# Side-chain variants of a minibinder against a Methylococcaceae plasmid stabilization protein

The target is a plasmid stabilization protein from Methylococcaceae.

Target sequence: MRQIDFTKSAEKSLRKLAESDQRIAKQIKIKLLALLQEPQPQESLNMVGNPEYLRVRVGKYRIIYRFDDAMLYIVLIAKREIVYEEFARLMAR

Starting binder sequence: MTRLERIYRRILRVIALFGGRARRRIRRAITLLYLLMYVDYKNGSPRERRKFERELRAILRTYAAAA

The predicted pose of the binder on its target:
Amino acid sequence: MRQIDFTKSAEKSLRKLAESDQRIAKQIKIKLLALLQEPQPQESLNMVGNPEYLRVRVGKYRIIYRFDDAMLYIVLIAKREIVYEEFARLMAR
Amino acid sequence: MTRLERIYRRILRVIALFGGRARRRIRRAITLLYLLMYVDYKNGSPRERRKFERELRAILRTYAAAA
Repeated sequence: MRQIDFTKSAEKSLRKLAESDQRIAKQIKIKLLALLQEPQPQESLNMVGNPEYLRVRVGKYRIIYRFDDAMLYIVLIAKREIVYEEFARLMAR
Repeated sequence: MTRLERIYRRILRVIALFGGRARRRIRRAITLLYLLMYVDYKNGSPRERRKFERELRAILRTYAAAA
């Protein structure tokens, strides 16, 4: 089983969700634990233009991540409506 | 107090196995997972709480094995 790491952006999102929407926070937790078991589930998709990054759906939220043999890296957690713009900004740096 | 305190002490022991930047990364990751699992714990049935404890222990074993 891999270790997990979070960007500061993903950490901030999770802390806010744990306070503001405990149902979605629980669903995100379940998805993160599943990704630790299998990082490429059938519902995952590669990010267009950045294929090392993957995304999965949790309700109205998306989790953007990547992984290697040792690590699962959680890059962004945000609503569907804004997550791709946020990812584009992150990649343009 | 006894269950949550035991879990918290186990988390601290695992974090203490690492130094430097690895410790900071691992503390962040484990405390975030604990925060998310705590939401289930405070609102869960005894069965759900036992599942949460098993999942957290499995994660902690993964980190401890890597130390």

All structures and binding outcomes described here are computed predictions rather than measurements.

## R28L+L35M

With R28L+L35M, the candidate is likely a far poorer binder than its parent, the starting design. In the parent's second helix, Arg28 forms a salt bridge with target Asp5 and a hydrogen bond to the backbone of target Phe6, while Leu35 rests against target Arg15 and Ala18. Leucine at 28 can supply neither polar interaction, which may explain why no reliable complex is modelled, although the two mutations cannot be judged separately. Both are discarded.

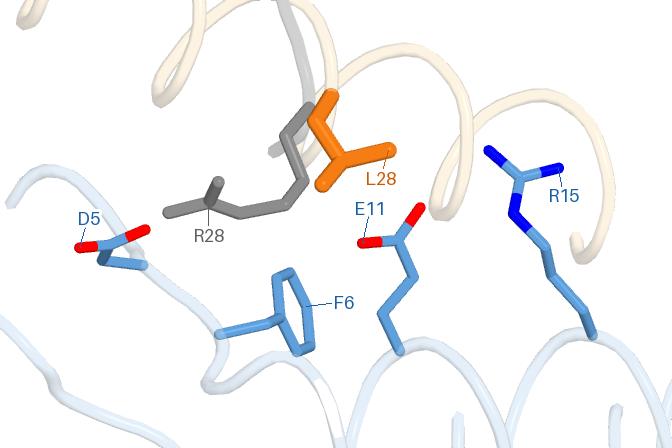
R28L on the parent's pose, with the old side chain in gray, the new one in orange, and target Asp5, Phe6, Glu11 and Arg15 in blue. The close-ups each come from a single predicted structure, whose polar contacts are dashed; the text counts only contacts that most of the models share.

## V39S

If V39S is introduced, binding is predicted to weaken, so valine stays. Val39, in binder helix 2, lies against target Gln22, whereas serine keeps no stable contact, probably because it is too small. Elsewhere, binder Leu35 loses target Arg15, and binder Arg28 exchanges its bonds to target Asp5 and Phe6 for a salt bridge with Glu11.

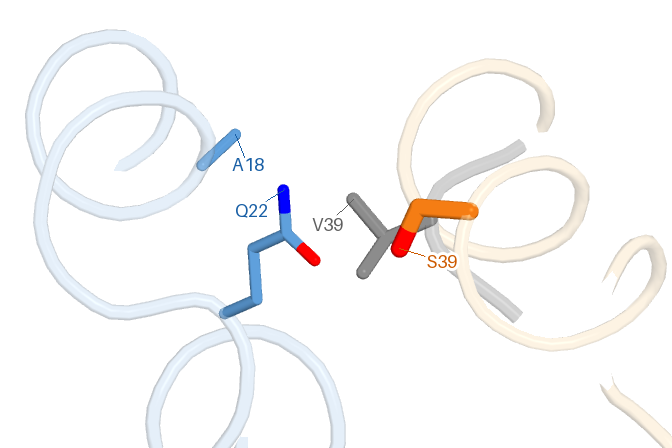
V39S with target Ala18 and Gln22.

## D40Y

D40Y is expected to lower affinity sharply and is not kept. Asp40, in binder helix 2, forms salt bridges with target Lys26 and Lys29. Tyrosine puts a bulky neutral ring where a small anion meets these lysines, a plausible reason why the candidate has no dependable binding mode.

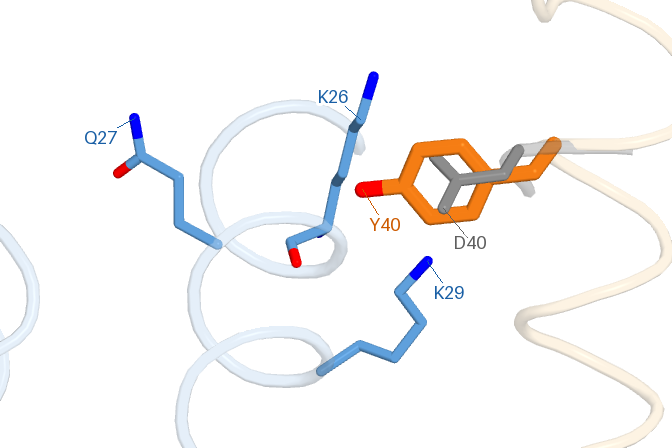
D40Y on the parent's pose, with target Lys26, Gln27 and Lys29.

## L33W+Y63W

Scoring of L33W+Y63W places its predicted binding far below the parent's, and the pair is dropped. Binder Leu33, in helix 2, contacts target Ile4, while Tyr63, in helix 3, lies against target Gln3 and hydrogen-bonds to the Ile4 backbone. The candidate cannot be placed with confidence. Crowding of this target strand by the larger indole rings is possible, but either mutation could be responsible.

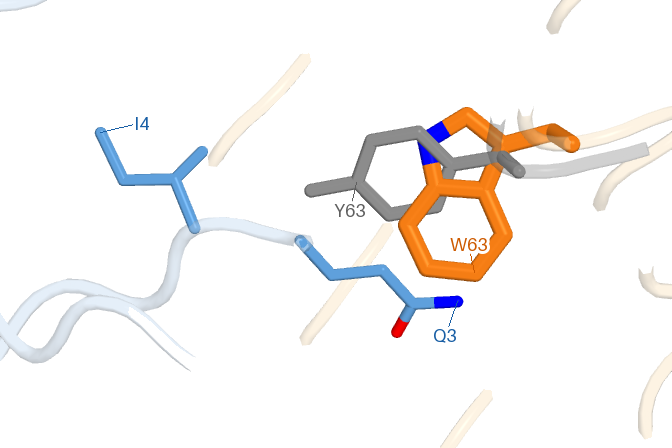
Y63W on the parent's pose, with target Gln3 and Ile4.

## I11L+V39Q

The predicted affinity conferred by I11L+V39Q far exceeds that of the parent, and this candidate becomes the new parent. Position 11, in binder helix 1, has no persistent target contact with either side chain. At 39, valine's packing against target Gln22 gives way to a hydrogen bond from glutamine to the backbone of target Ala18.

Binder Arg28 also gains a salt bridge with target Glu11 and loses its bond to the Phe6 backbone. Binder Leu33 now meets the target's own Leu33, while binder Leu35 leaves target Arg15 and Ala18. The reach of glutamine's amide is an attractive explanation for the gain, though a contribution from I11L cannot be excluded.

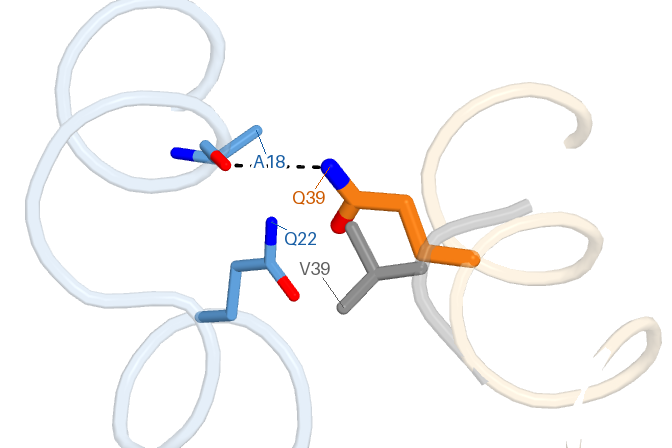
V39Q with target Ala18 and Gln22.

## L32K

L32K is predicted to make a much poorer binder than the parent and is set aside. Leu32, midway along binder helix 2, nestles among target Phe6, Glu11, Leu14 and Arg15. No convincing complex emerges with lysine, presumably because burying a charge against Phe6 and Leu14 costs more than pairing with Glu11 could return.

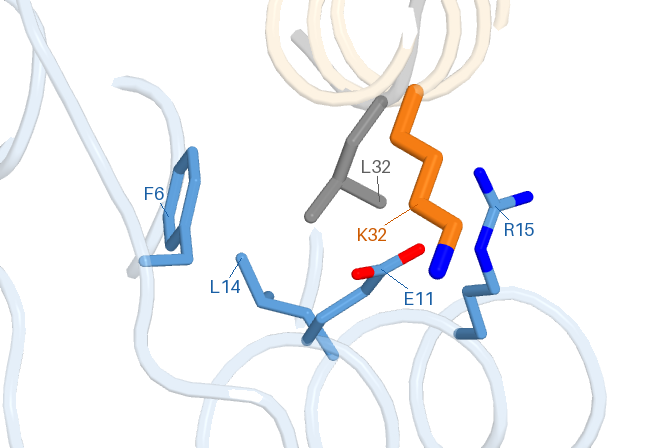
L32K on the parent's pose, with target Phe6, Glu11, Leu14 and Arg15.

## E55L

If E55L is introduced, modelled binding weakens greatly, and the parent stands. Glu55, in binder helix 3, only grazes target Leu33, yet with leucine the placement of the whole binder becomes uncertain. So slight a contact does not explain the result.

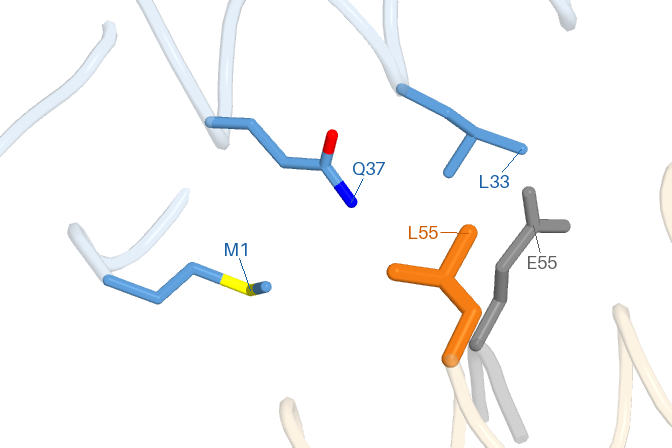
E55L with target Met1, Leu33 and Gln37.

## L32E+L33V

L32E+L33V is expected to reduce affinity severely, and neither mutation is retained. In the parent, binder Leu32 fills the site around target Phe6 and Leu14, and binder Leu33 touches target Leu33. The candidate lacks a credible pose. Glutamate would bring charge into a largely nonpolar site beside target Glu11, and valine would shorten the neighbouring side chain, but their separate costs are unknown.

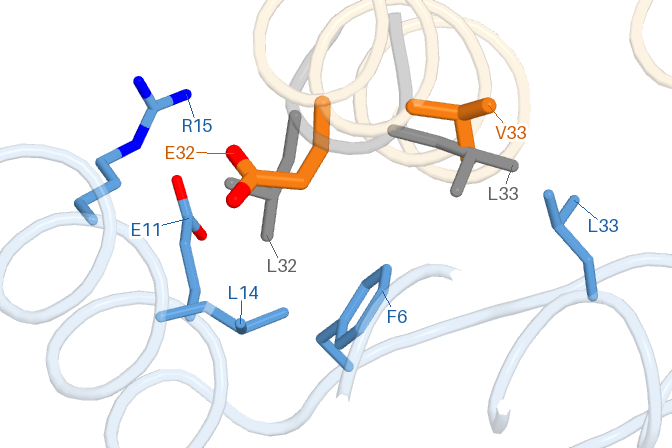
L32E+L33V on the parent's pose, with target Phe6, Glu11, Leu14, Arg15 and Leu33.

## L33I

Scoring of L33I puts it far below the parent in predicted binding, so leucine remains. The parent's contact between binder Leu33 and target Leu33 has no reliably modelled counterpart in the candidate. Because isoleucine matches leucine in size and nonpolar character, shape is the likelier cause: branching next to the backbone restricts packing and suits a helix less well.

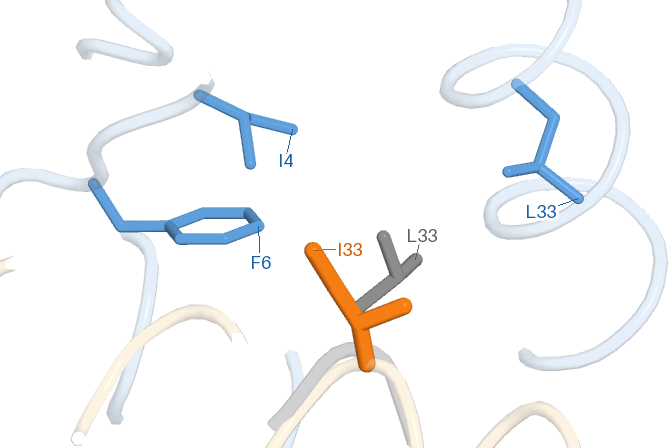
L33I on the parent's pose, with target Ile4, Phe6 and Leu33.

## A29E

The computed affinity with A29E trails the parent's by a wide margin, and the mutation is rejected. The methyl group of Ala29, in binder helix 2, fits against target Ile4 and Phe6. Glutamate is probably too large or too polar for this hydrophobic spot, and the complex is no longer well defined.

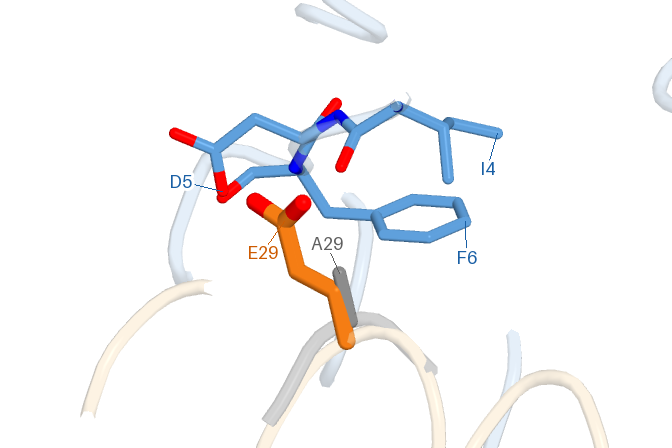
A29E on the parent's pose, with target Ile4, Asp5 and Phe6.

## E55K

E55K yields what is predicted to be a far weaker binder, and it is not carried forward. Binder Glu55 has only marginal contact with target Leu33, but lysine, like leucine, leaves the pose unresolved. Both replacements remove a negative charge from an arginine-rich binder, so glutamate may help stabilize the binder itself, an idea the interface contacts cannot confirm.

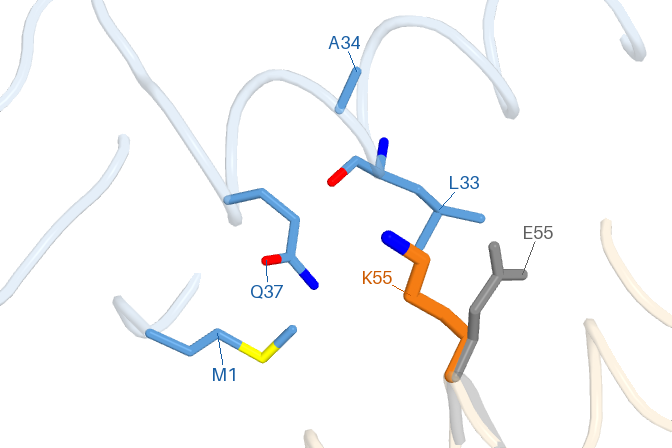
E55K with target Met1, Leu33, Ala34 and Gln37.

## F52L

If F52L is introduced, binding is predicted to improve, and the mutation joins I11L+V39Q in the parent. Phe52, in binder helix 3, leans against target Lys29, which the smaller leucine only brushes. Reduced contact does not itself account for a gain, although leucine may fit more comfortably between the binder's helices.

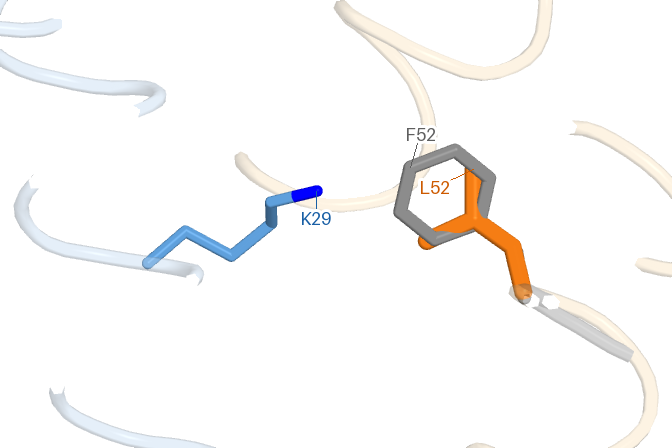
F52L with target Lys29.

## E48D

E48D is expected to leave affinity essentially intact, and the parent keeps glutamate. Glu48, in binder helix 3, just reaches target Lys26, while the shorter aspartate makes no lasting contact. The charge is preserved and the lost contact is faint, which probably explains the small effect.

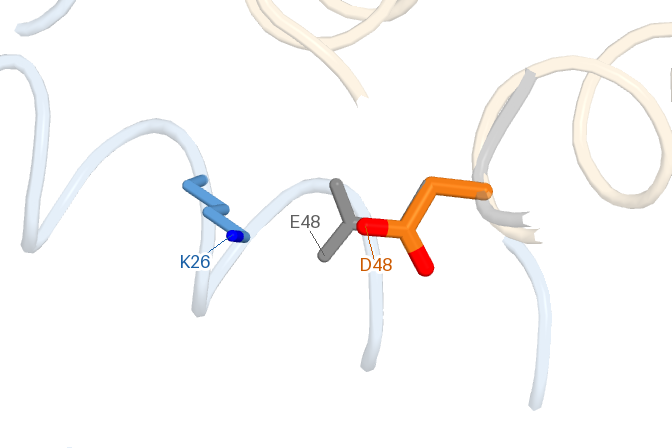
E48D with target Lys26.

## Y38A

Scoring of Y38A places it above the parent in predicted binding, and it is carried forward. Neither tyrosine nor alanine at this position in binder helix 2 engages the target consistently. The adjacent Gln39, however, gains packing against target Gln22, while binder Arg25 loses a salt bridge with target Asp5. The benefit thus appears indirect, perhaps arising from alanine's strong preference for helices or from a small adjustment of Gln39.

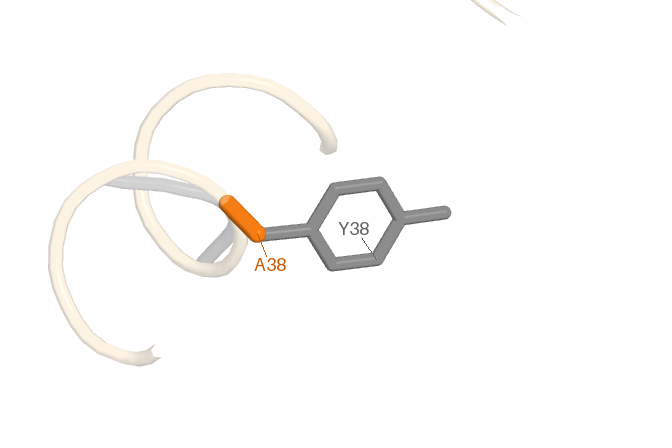
Y38A, with no target residue close enough to be drawn.

## A58E

The affinity modelled for A58E falls far short of the parent's, and alanine is kept. Ala58, in binder helix 3, lightly touches target Met1. With glutamate, the binder adopts a different pose in which residue 58 has no regular target partner. The original arrangement may not accommodate a longer, charged side chain here.

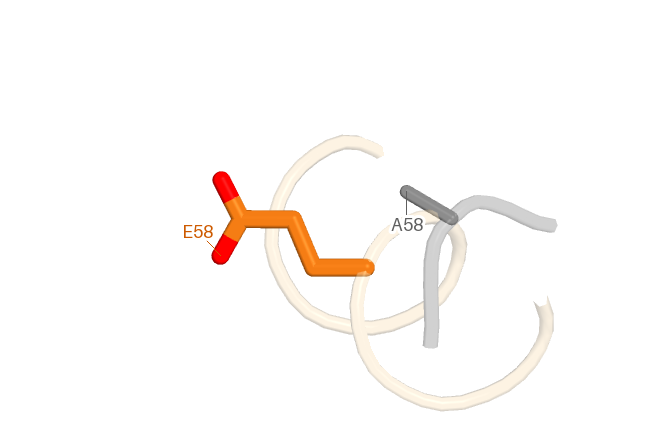
A58E, with the parent laid onto the candidate's pose and no target residue near enough to be drawn.

## L32I

L32I is likely, by prediction, a much poorer binder than the parent, which is retained. Binder Leu32 contacts target Phe6, Glu11, Leu14 and Arg15, whereas its isomer gives no trustworthy complex. Together with L32K, this suggests that the site needs leucine's shape as well as its hydrophobicity.

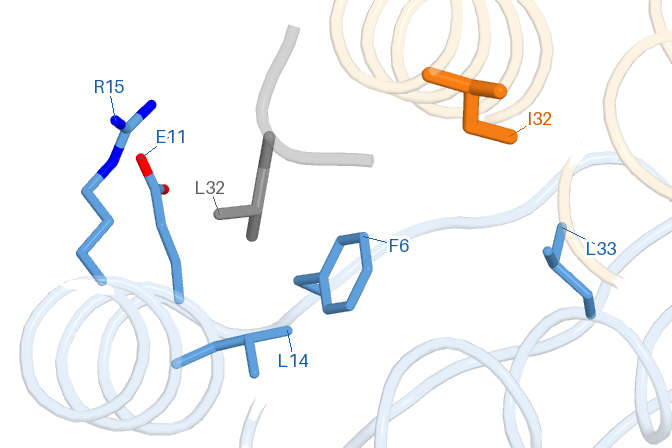
L32I on the parent's pose, with target Phe6, Glu11, Leu14, Arg15 and Leu33.

## I59E

If I59E is introduced, binding is expected to weaken drastically, and the mutation is discarded. Ile59, in binder helix 3, makes a nonpolar contact with target Met1. A carboxylate would probably lose solvation there without adequate compensation, consistent with the absence of a well-supported pose.

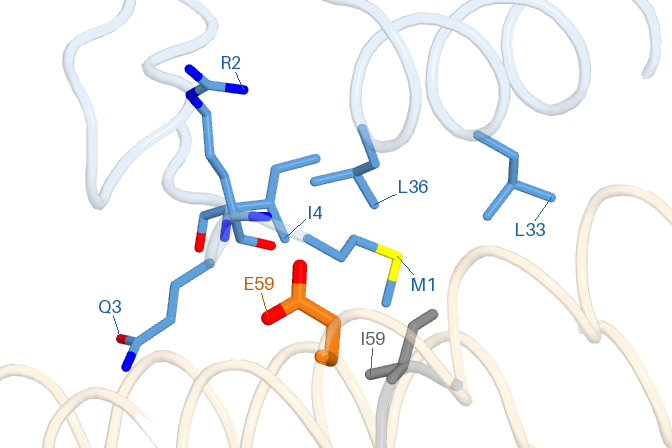
I59E on the parent's pose, with target Met1, Arg2, Gln3, Ile4, Leu33 and Leu36.

## Q39L

Q39L is expected to lower affinity greatly, so glutamine stays. Binder Gln39 hydrogen-bonds to the backbone of target Ala18 and lies against Gln22. Leucine cannot form that bond, and the candidate's binding mode is uncertain. Since serine also fares worse than valine, the position appears to reward length and polarity together.

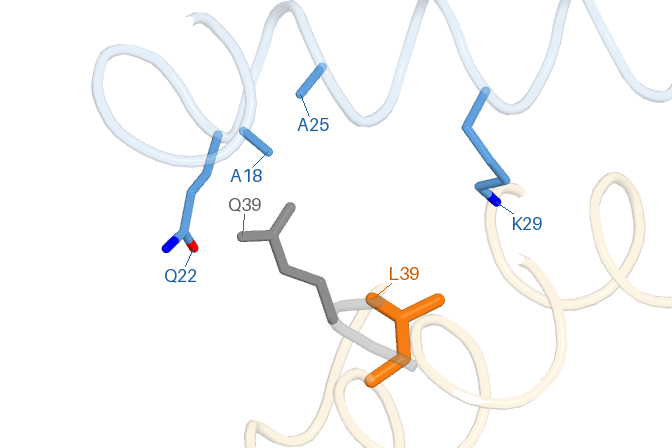
Q39L on the parent's pose, with target Ala18, Gln22, Ala25 and Lys29.

## I11L+Y38A+V39Q+F52L

The best design overall carries I11L+Y38A+V39Q+F52L. It is predicted to bind far better than the starting design, and its interface is modelled with confidence.

Final binder sequence: MTRLERIYRRLLRVIALFGGRARRRIRRAITLLYLLMAQDYKNGSPRERRKLERELRAILRTYAAAA

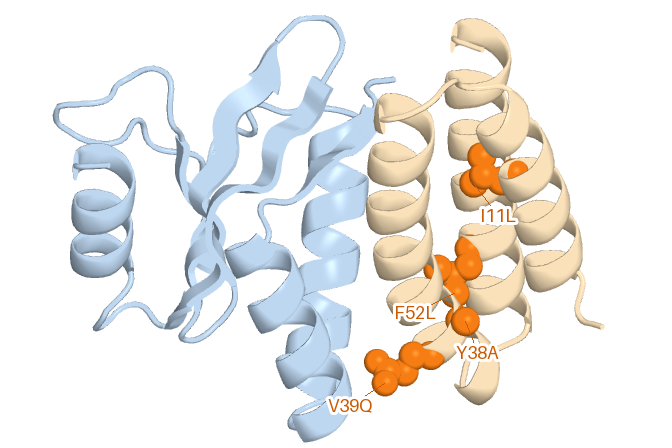
The whole final complex, with the target in pale blue, the binder in pale orange, and the side chains that differ from the start as orange spheres.

The predictions favor a binder whose second helix presents a closely fitted nonpolar centre. This means a small Ala29 against target Ile4 and Phe6, Leu32 against target Phe6 and Leu14, and Leu33 against target Leu33. Binder Leu36 and Met37 extend this surface to target Lys29, although neither is varied here.

Around that centre, the models favor polar side chains matched to their partners: glutamine at 39 for the backbone of target Ala18, aspartate at 40 for target Lys29, and probably arginine at 28 for target Glu11. In binder helix 3, a nonpolar Ile59 joins Thr62 against target Met1, and Tyr63 bonds to the backbone of target Ile4. Binder Glu48 pairs with target Lys26 in the final complex, though aspartate serves about as well in an earlier parent. Alanine at 38, leucine at 52 and glutamate at 55 are preferred despite little or no direct contact.

The predictions argue against charged side chains at binder positions 29, 32, 58 and 59, against branching next to the backbone at 32 and 33, and against giving up the amide at 39 or the acids at 40 and 55.